The target was a YciI family protein from Hydrogenophaga.

Target sequence: MARWIVFFDDEPGMMDIRREREPLHLAYLGRHAAEIQMAGGLREAPGEAFVGGLWVLEVASRERAVALIENDPYYVPALRRYRLLTWVKAFPDRVVTL

Starting nanobody sequence: QVQLQESGGGLVEAGGSLRLSCLGSGLTFSTYAFGWFRQAPGKEREFVASITSIDGNTNYADSVKGRFTISRDNAKNTVYLQMSSLKPEDTAVYYCAGSRVGRPNVWGQGTQVTVSS

Here is the predicted structure of the unmutated complex.
Amino acid sequence: MARWIVFFDDEPGMMDIRREREPLHLAYLGRHAAEIQMAGGLREAPGEAFVGGLWVLEVASRERAVALIENDPYYVPALRRYRLLTWVKAFPDRVVTL
Amino acid sequence: QVQLQESGGGLVEAGGSLRLSCLGSGLTFSTYAFGWFRQAPGKEREFVASITSIDGNTNYADSVKGRFTISRDNAKNTVYLQMSSLKPEDTAVYYCAGSRVGRPNVWGQGTQVTVSS
């Protein structure tokens, strides 16, 4: 198992996809909560339109991470780009909750 | 580097069918997810259909569900859009796009589809 960060960077056309598919997306996140341990939207500032998203994954492989991202109802090639990076805590023993 | 070229557009009567092709050239076609987009004159480009890289799962805009089918043939480096029950509002330039983590998106030049009443 490894911890990954996913940064989603969305084109403006993603707002229609978010509007149409939010219930399916939230259900998807719930079904995969053991692997998609955190998920949230990104904005330039509070109250602004979403420009992307952030996930924290615990998965067995990079290939599993890609499968989770691309099977998300929100995933649209060329509208939702992503970066996939391994991540470690600066303070490994500190428990953090949000 | 993946390059994409659409073909198969043309003039078709309402209720008719048309199959678009998107030929890719590049080293690793199978690792890309692909989408079809369309843009009518004076409108923003909109999503039509997509197909994933790993599982081949598909998604569709609500306006085309049940009428359009996206598919891919990795051996031929080709993505298809089968369009049926065409309506005048489907008239647009259709674009193929490819996406892979860590690589720039790739867009084709587009192919015109015109649906006459």
């Amino acid at each position: 198992m490894a911890r990954w960060i996913v940064f989603f960077d969305d084109e403006p056309g993603m707002m229609d996809i978010r509007r149409e598919r939010e219930p399916l997306h939230l259900a998807y996140l719930g079904r995969h909560a053991a692997e998609i341990q955190m998920a949230g939207g990104l904005r330039e500032a509070p109250g602004e339109a979403f420009v992307g998203g952030l996930w924290v994954l615990e998965v067995a492989s990079r290939e599993r991470a890609v499968a989770l991202i691309e099977n998300d109802p929100y995933y649209v090639p060329a509208l939702r780009r992503y970066r996939l990076l391994t991540w470690v805590k600066a303070f490994p023993d500190r428990v953090v909750t949000l | 580097q993946v390059q994409l070229q659409e073909s198969g557009g043309g003039l078709v009567e309402a209720g008719g069918s048309l199959r678009l092709s998107c030929l890719g050239s590049g080293l690793t076609f199978s690792t890309y997810a692909f989408g079809w987009f369309r843009q009518a004159p004076g409108k923003e480009r909109e999503f039509v259909a997509s197909i994933t890289s790993i599982d081949g799962n598909t998604n569709y805009a609500d306006s085309v569900k049940g009428r359009f089918t996206i598919s891919r043939d990795n051996a031929k480096n080709t993505v298809y859009l089968q369009m049926s029950s065409l309506k005048p509002e489907d008239t647009a330039v259709y674009y193929c796009a490819g996406s892979r983590v860590g690589r720039p998106n790739v867009w084709g030049q587009g192919t015109q589809v015109t649906v006459s009443s």

Every structure and outcome was computed by a predictive model, and none was measured in a laboratory.

The first design made R100->A in the binder's CDR3, where the arginine had no persistent contact with the target. Once this substitution was made, the predicted interaction was severely undermined. No reliable binding arrangement emerged, a loss the contacts did not explain. The starting nanobody remained the template, the best design so far.

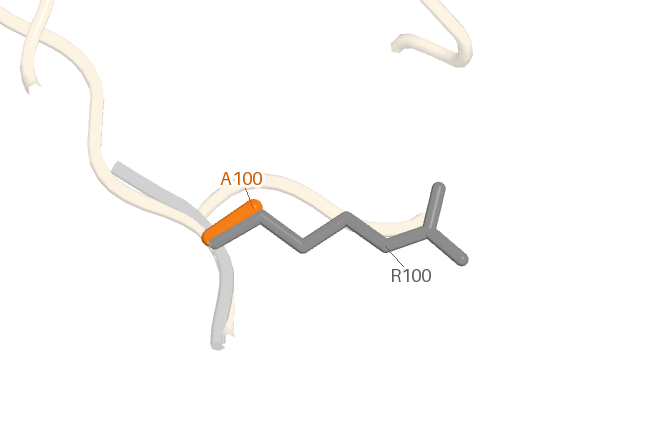
R100->A, with the old side chain gray and the new one orange; target residues, blue in close-ups, are too distant to appear here. These views use one predicted model apiece and draw its polar contacts as dashes; the text goes by what most predictions agree on, which may be fewer bonds.

In CDR2, D55->E lengthened a side chain that hydrogen-bonded to target N71. The computed verdict on binding was strongly unfavorable. E55 kept the bond, but binder F37 lost its packing against target V76, suggesting that accommodating the extra methylene shifted the binder.

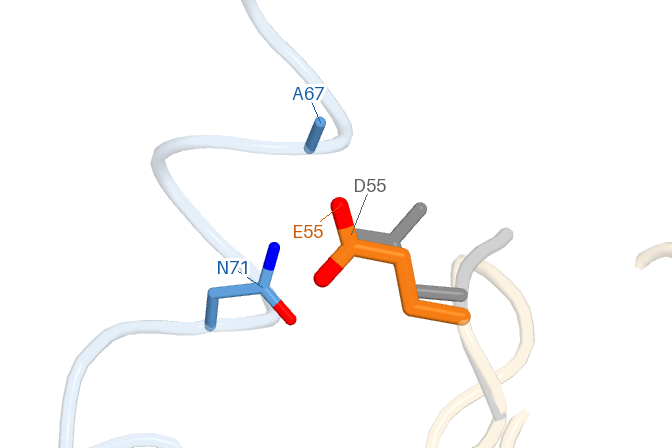
D55->E with target A67 and N71.

S53->D replaced a CDR2 serine that hydrogen-bonded to target E70 through both backbone and side chain. According to the model, it greatly decreased binding. The binder could no longer be placed with confidence, plausibly because a hydroxyl donor had become a carboxylate facing another carboxylate.

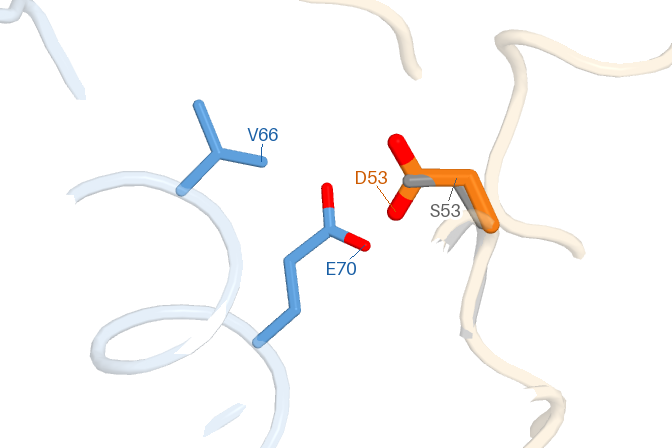
S53->D laid onto the template's pose, with target V66 and E70.

S99->Y put an aromatic ring in CDR3, where serine had rested against target P77. In the prediction, this mutant looked like a large step backward. No dependable complex formed, perhaps because the rigid ring did not fit beside the target loop.

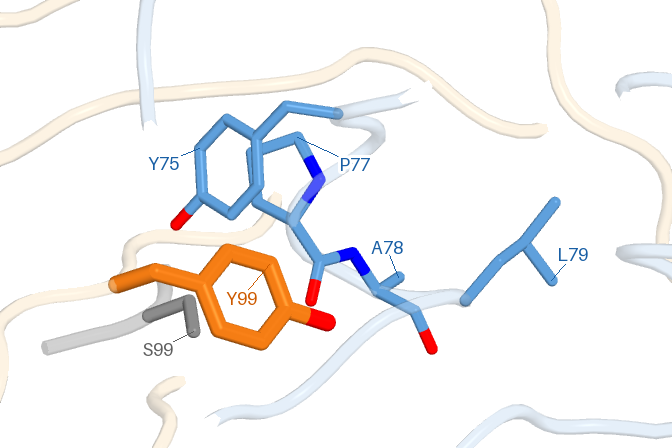
S99->Y with target Y75, P77, A78 and L79.

G35->F added a side chain to a CDR1 glycine that only grazed target P77. With this substitution, the modelled interaction was greatly weakened. The binder's placement became uncertain, and the likely reason was too little room for a phenyl ring.

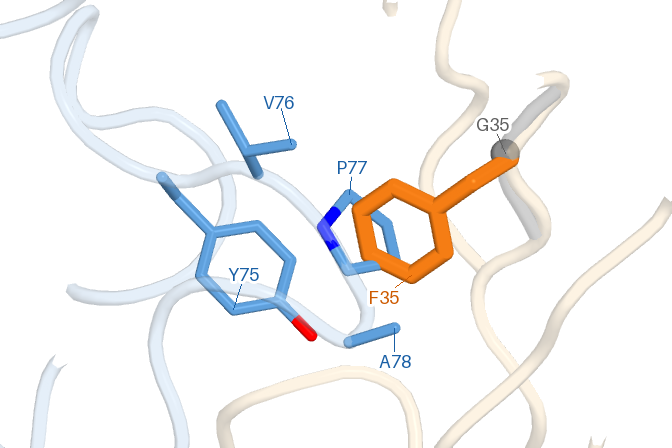
G35->F laid onto the template's pose, with target Y75, V76, P77 and A78.

G102->N changed a CDR3 glycine that had no lasting target contact. The predicted effect on binding was favorable, and this design became the template. N102 formed a backbone-to-backbone hydrogen bond with target Y82 and also bonded to the backbone of target L84. Binder V101 gained packing against target R62 and L84, while binder N105 lost its packing against target R81. Asparagine probably steadied the loop along the target strand, whose available backbone groups suited an amide partner.

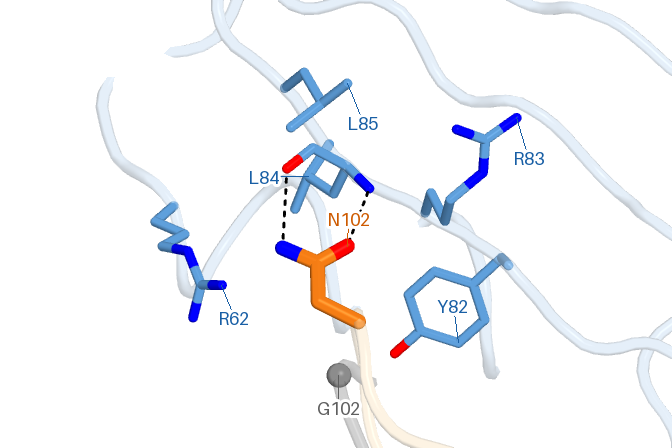
G102->N with target R62, Y82, R83, L84 and L85.

On the template carrying N102, S99->Q again replaced the serine lying against target P77. The model indicated that binding was essentially unaffected, and the substitution was not kept. Q99 packed against target Y75, P77 and Y82 and hydrogen-bonded to Y75 and the R80 backbone. Flexible glutamine apparently fitted where tyrosine had not, but the cost of ordering it may have offset its new contacts.

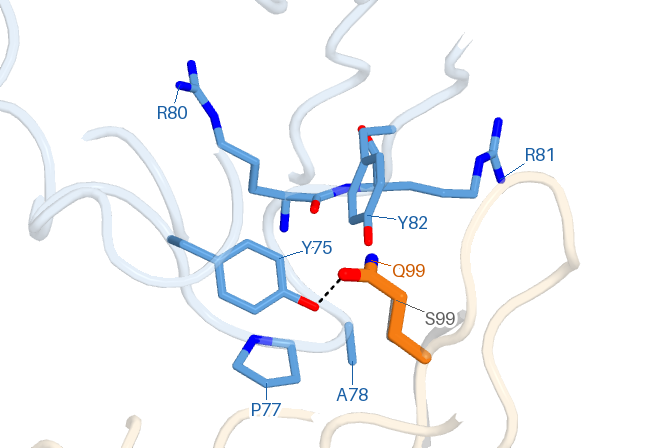
S99->Q with target Y75, P77, A78, R80, R81 and Y82.

F34->Y added a hydroxyl to a CDR1 residue in marginal contact with target P77. As modelled, the mutant looked like a wash, and the template retained F34. Y34 was equally peripheral, so the hydroxyl probably found no partner on the target.

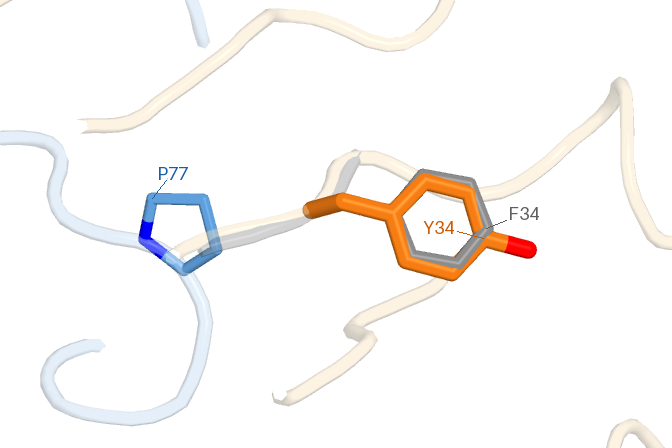
F34->Y with target P77.

V101->A trimmed a CDR3 side chain that lay against target R62, Y82 and L84. Once it was made, the predicted interaction was strengthened, and the design with A101 and N102 became the template. A101 kept only the packing against target Y82. The contacts alone did not explain the gain, although removing a branched side chain may have let the loop settle more easily against the strand.

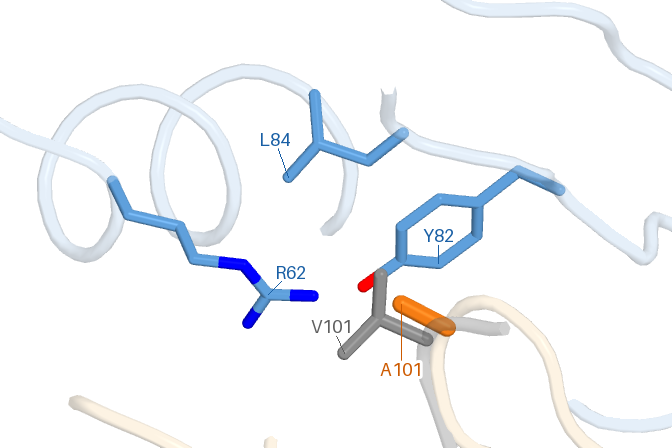
V101->A with target R62, Y82 and L84.

T52->K introduced a positive charge in CDR2, where threonine had packed against target E70. The computed binding verdict was sharply unfavorable. No convincing docking arrangement remained. Any attraction to the glutamate was probably outweighed by the difficulty of fitting a long side chain there.

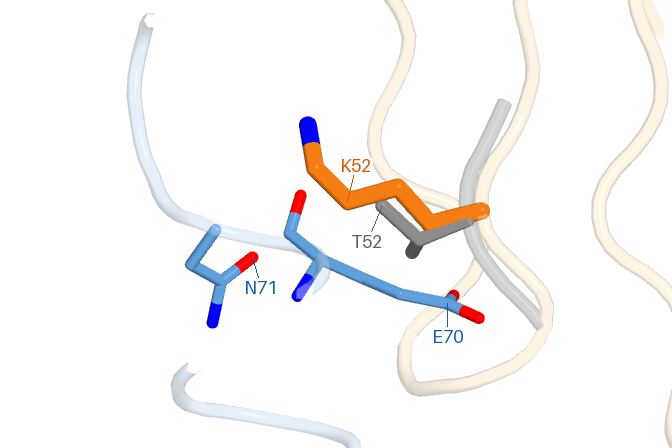
T52->K with target E70 and N71.

A33->F enlarged a CDR1 residue nestled against target Y75 and P77. According to the model, binding fell steeply. The complex had no reliable geometry, consistent with a space that admitted a methyl group but not an added ring.

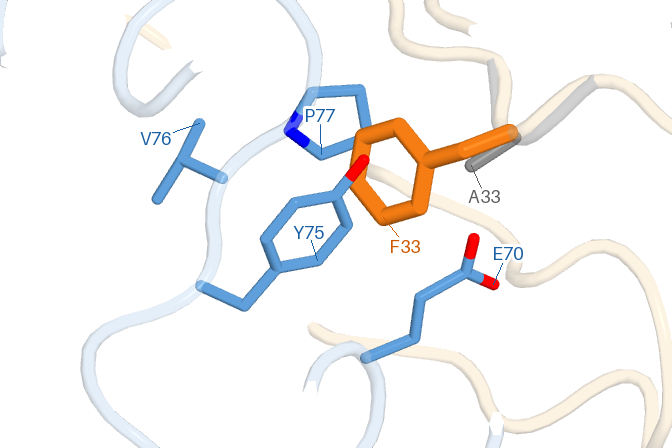
A33->F laid onto the template's pose, with target E70, Y75, V76 and P77.

S99->R exchanged the binder serine beside target P77 for a long, charged residue. The mutant looked like a major setback in the prediction, and no trustworthy binding mode was found. Since glutamine had been tolerated, the position seemed to accept some length, but not the larger end groups of arginine or tyrosine.

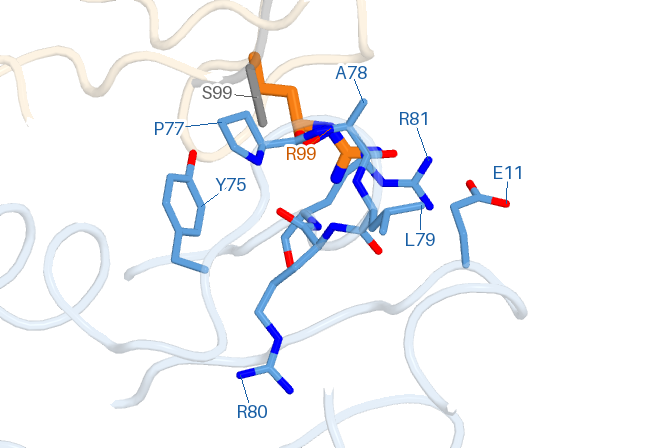
S99->R with target E11, Y75 and P77 through R81.

S53->K placed lysine at the CDR2 position that was doubly hydrogen-bonded to target E70. With lysine in place, the modelled interaction was undermined. K53 only brushed that glutamate, binder I54 lost its packing against target E63, and binder D55 lost its bond to target N71. An opposite charge apparently could not replace the close fit of serine.

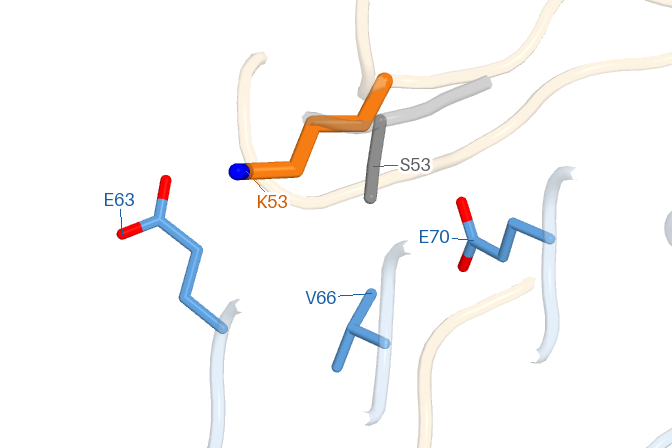
S53->K with target E63, V66 and E70.

R103->D reversed the charge of a CDR3 residue that made only glancing contact with target R81. The predicted verdict on binding was neutral, and the template kept R103. D103 touched that target arginine just as lightly, probably too loosely for its charge to matter.

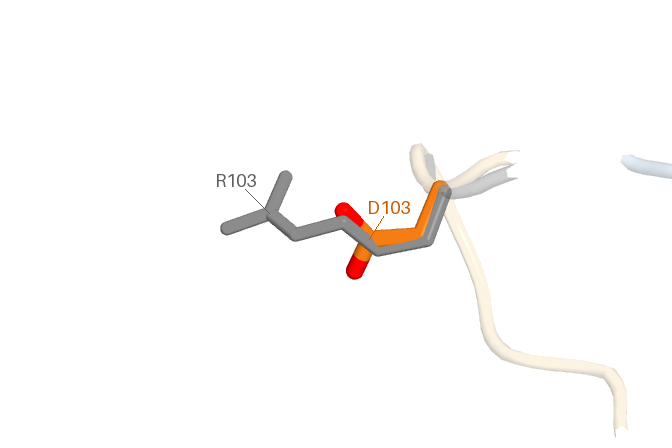
R103->D, with no target residue near enough to be drawn.

T52->E put an acid in place of the binder threonine that leaned on target E70. The model predicted a large decrease in binding and could not settle on a bound arrangement. Repulsion may have contributed, but because lysine had also failed, the loss of threonine's compact shape was the more general explanation.

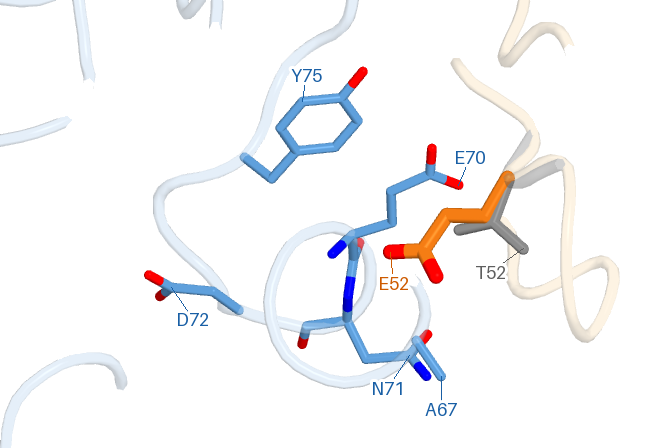
T52->E laid onto the template's pose, with target A67, E70, N71, D72 and Y75.

S53->N substituted a neutral amide for the binder hydroxyl bonded to target E70. In the computed comparison, the mutant looked like a long step backward. N53 held no stable target contact, binder I54 lost its packing against target E63 and V66, and binder D55 no longer bonded to target N71. With acidic, basic and neutral replacements all faring worse, the position appeared to depend on serine's small size and hydroxyl.

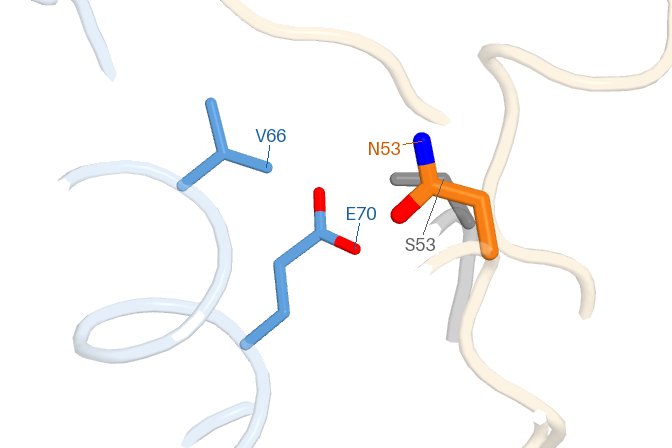
S53->N with target V66 and E70.

A101->T placed a branched, polar side chain in CDR3, where alanine had touched target Y82. Once it was made, the predicted interaction was weakened. T101 kept that packing and added hydrogen bonds to the backbones of target Y82 and L84. Threonine and valine both branch at the beta carbon and both trailed alanine, suggesting that branching cost more here than extra contacts returned.

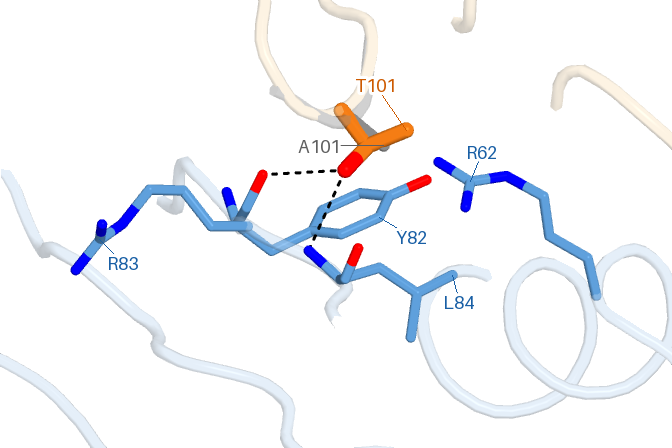
A101->T with target R62, Y82, R83 and L84.

The best design overall carried G102->N and V101->A. Its interface was modelled with confidence, and it was predicted to bind far better than the starting nanobody.

Final sequence: QVQLQESGGGLVEAGGSLRLSCLGSGLTFSTYAFGWFRQAPGKEREFVASITSIDGNTNYADSVKGRFTISRDNAKNTVYLQMSSLKPEDTAVYYCAGSRANRPNVWGQGTQVTVSS

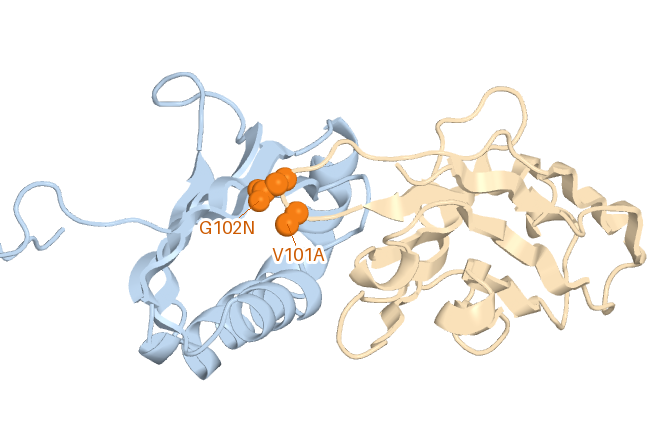
The whole final complex, with the target pale blue, the binder pale orange and the changed side chains, A101 and N102, as orange spheres.

The predictions favored a binder that met three parts of this target closely. Against the target helix, CDR2 used compact side chains: T52 packed against target E70 and S53 hydrogen-bonded to it, I54 covered target E63 and V66, and D55 and N57 bonded to target N71. Around the target loop from Y75 to L79, the binder's small A33, S50 and S99 met target P77. Its framework aromatics F37, F47 and W107 together covered target V76, A78 and L79, and its N105 bonded to the backbone of target A78. Of these binder residues, F37, F47, S50, I54, N57, N105 and W107 were never varied, so their roles rested on modelled contacts alone. Along the target strand at Y82 and L84, where both gains arose, the predictions preferred a small, unbranched alanine at binder position 101 and a backbone-bonding asparagine at 102.

The predictions disfavored aromatic bulk at binder positions 33 and 35, tyrosine or arginine at 99, larger side chains at 52, 53 and 55, and beta branching at 101. They also favored keeping binder R100 over alanine, despite its lack of steady target contact. Neither a complementary charge nor extra hydrogen bonds ensured a predicted gain, and a close, uncrowded fit appeared to matter more.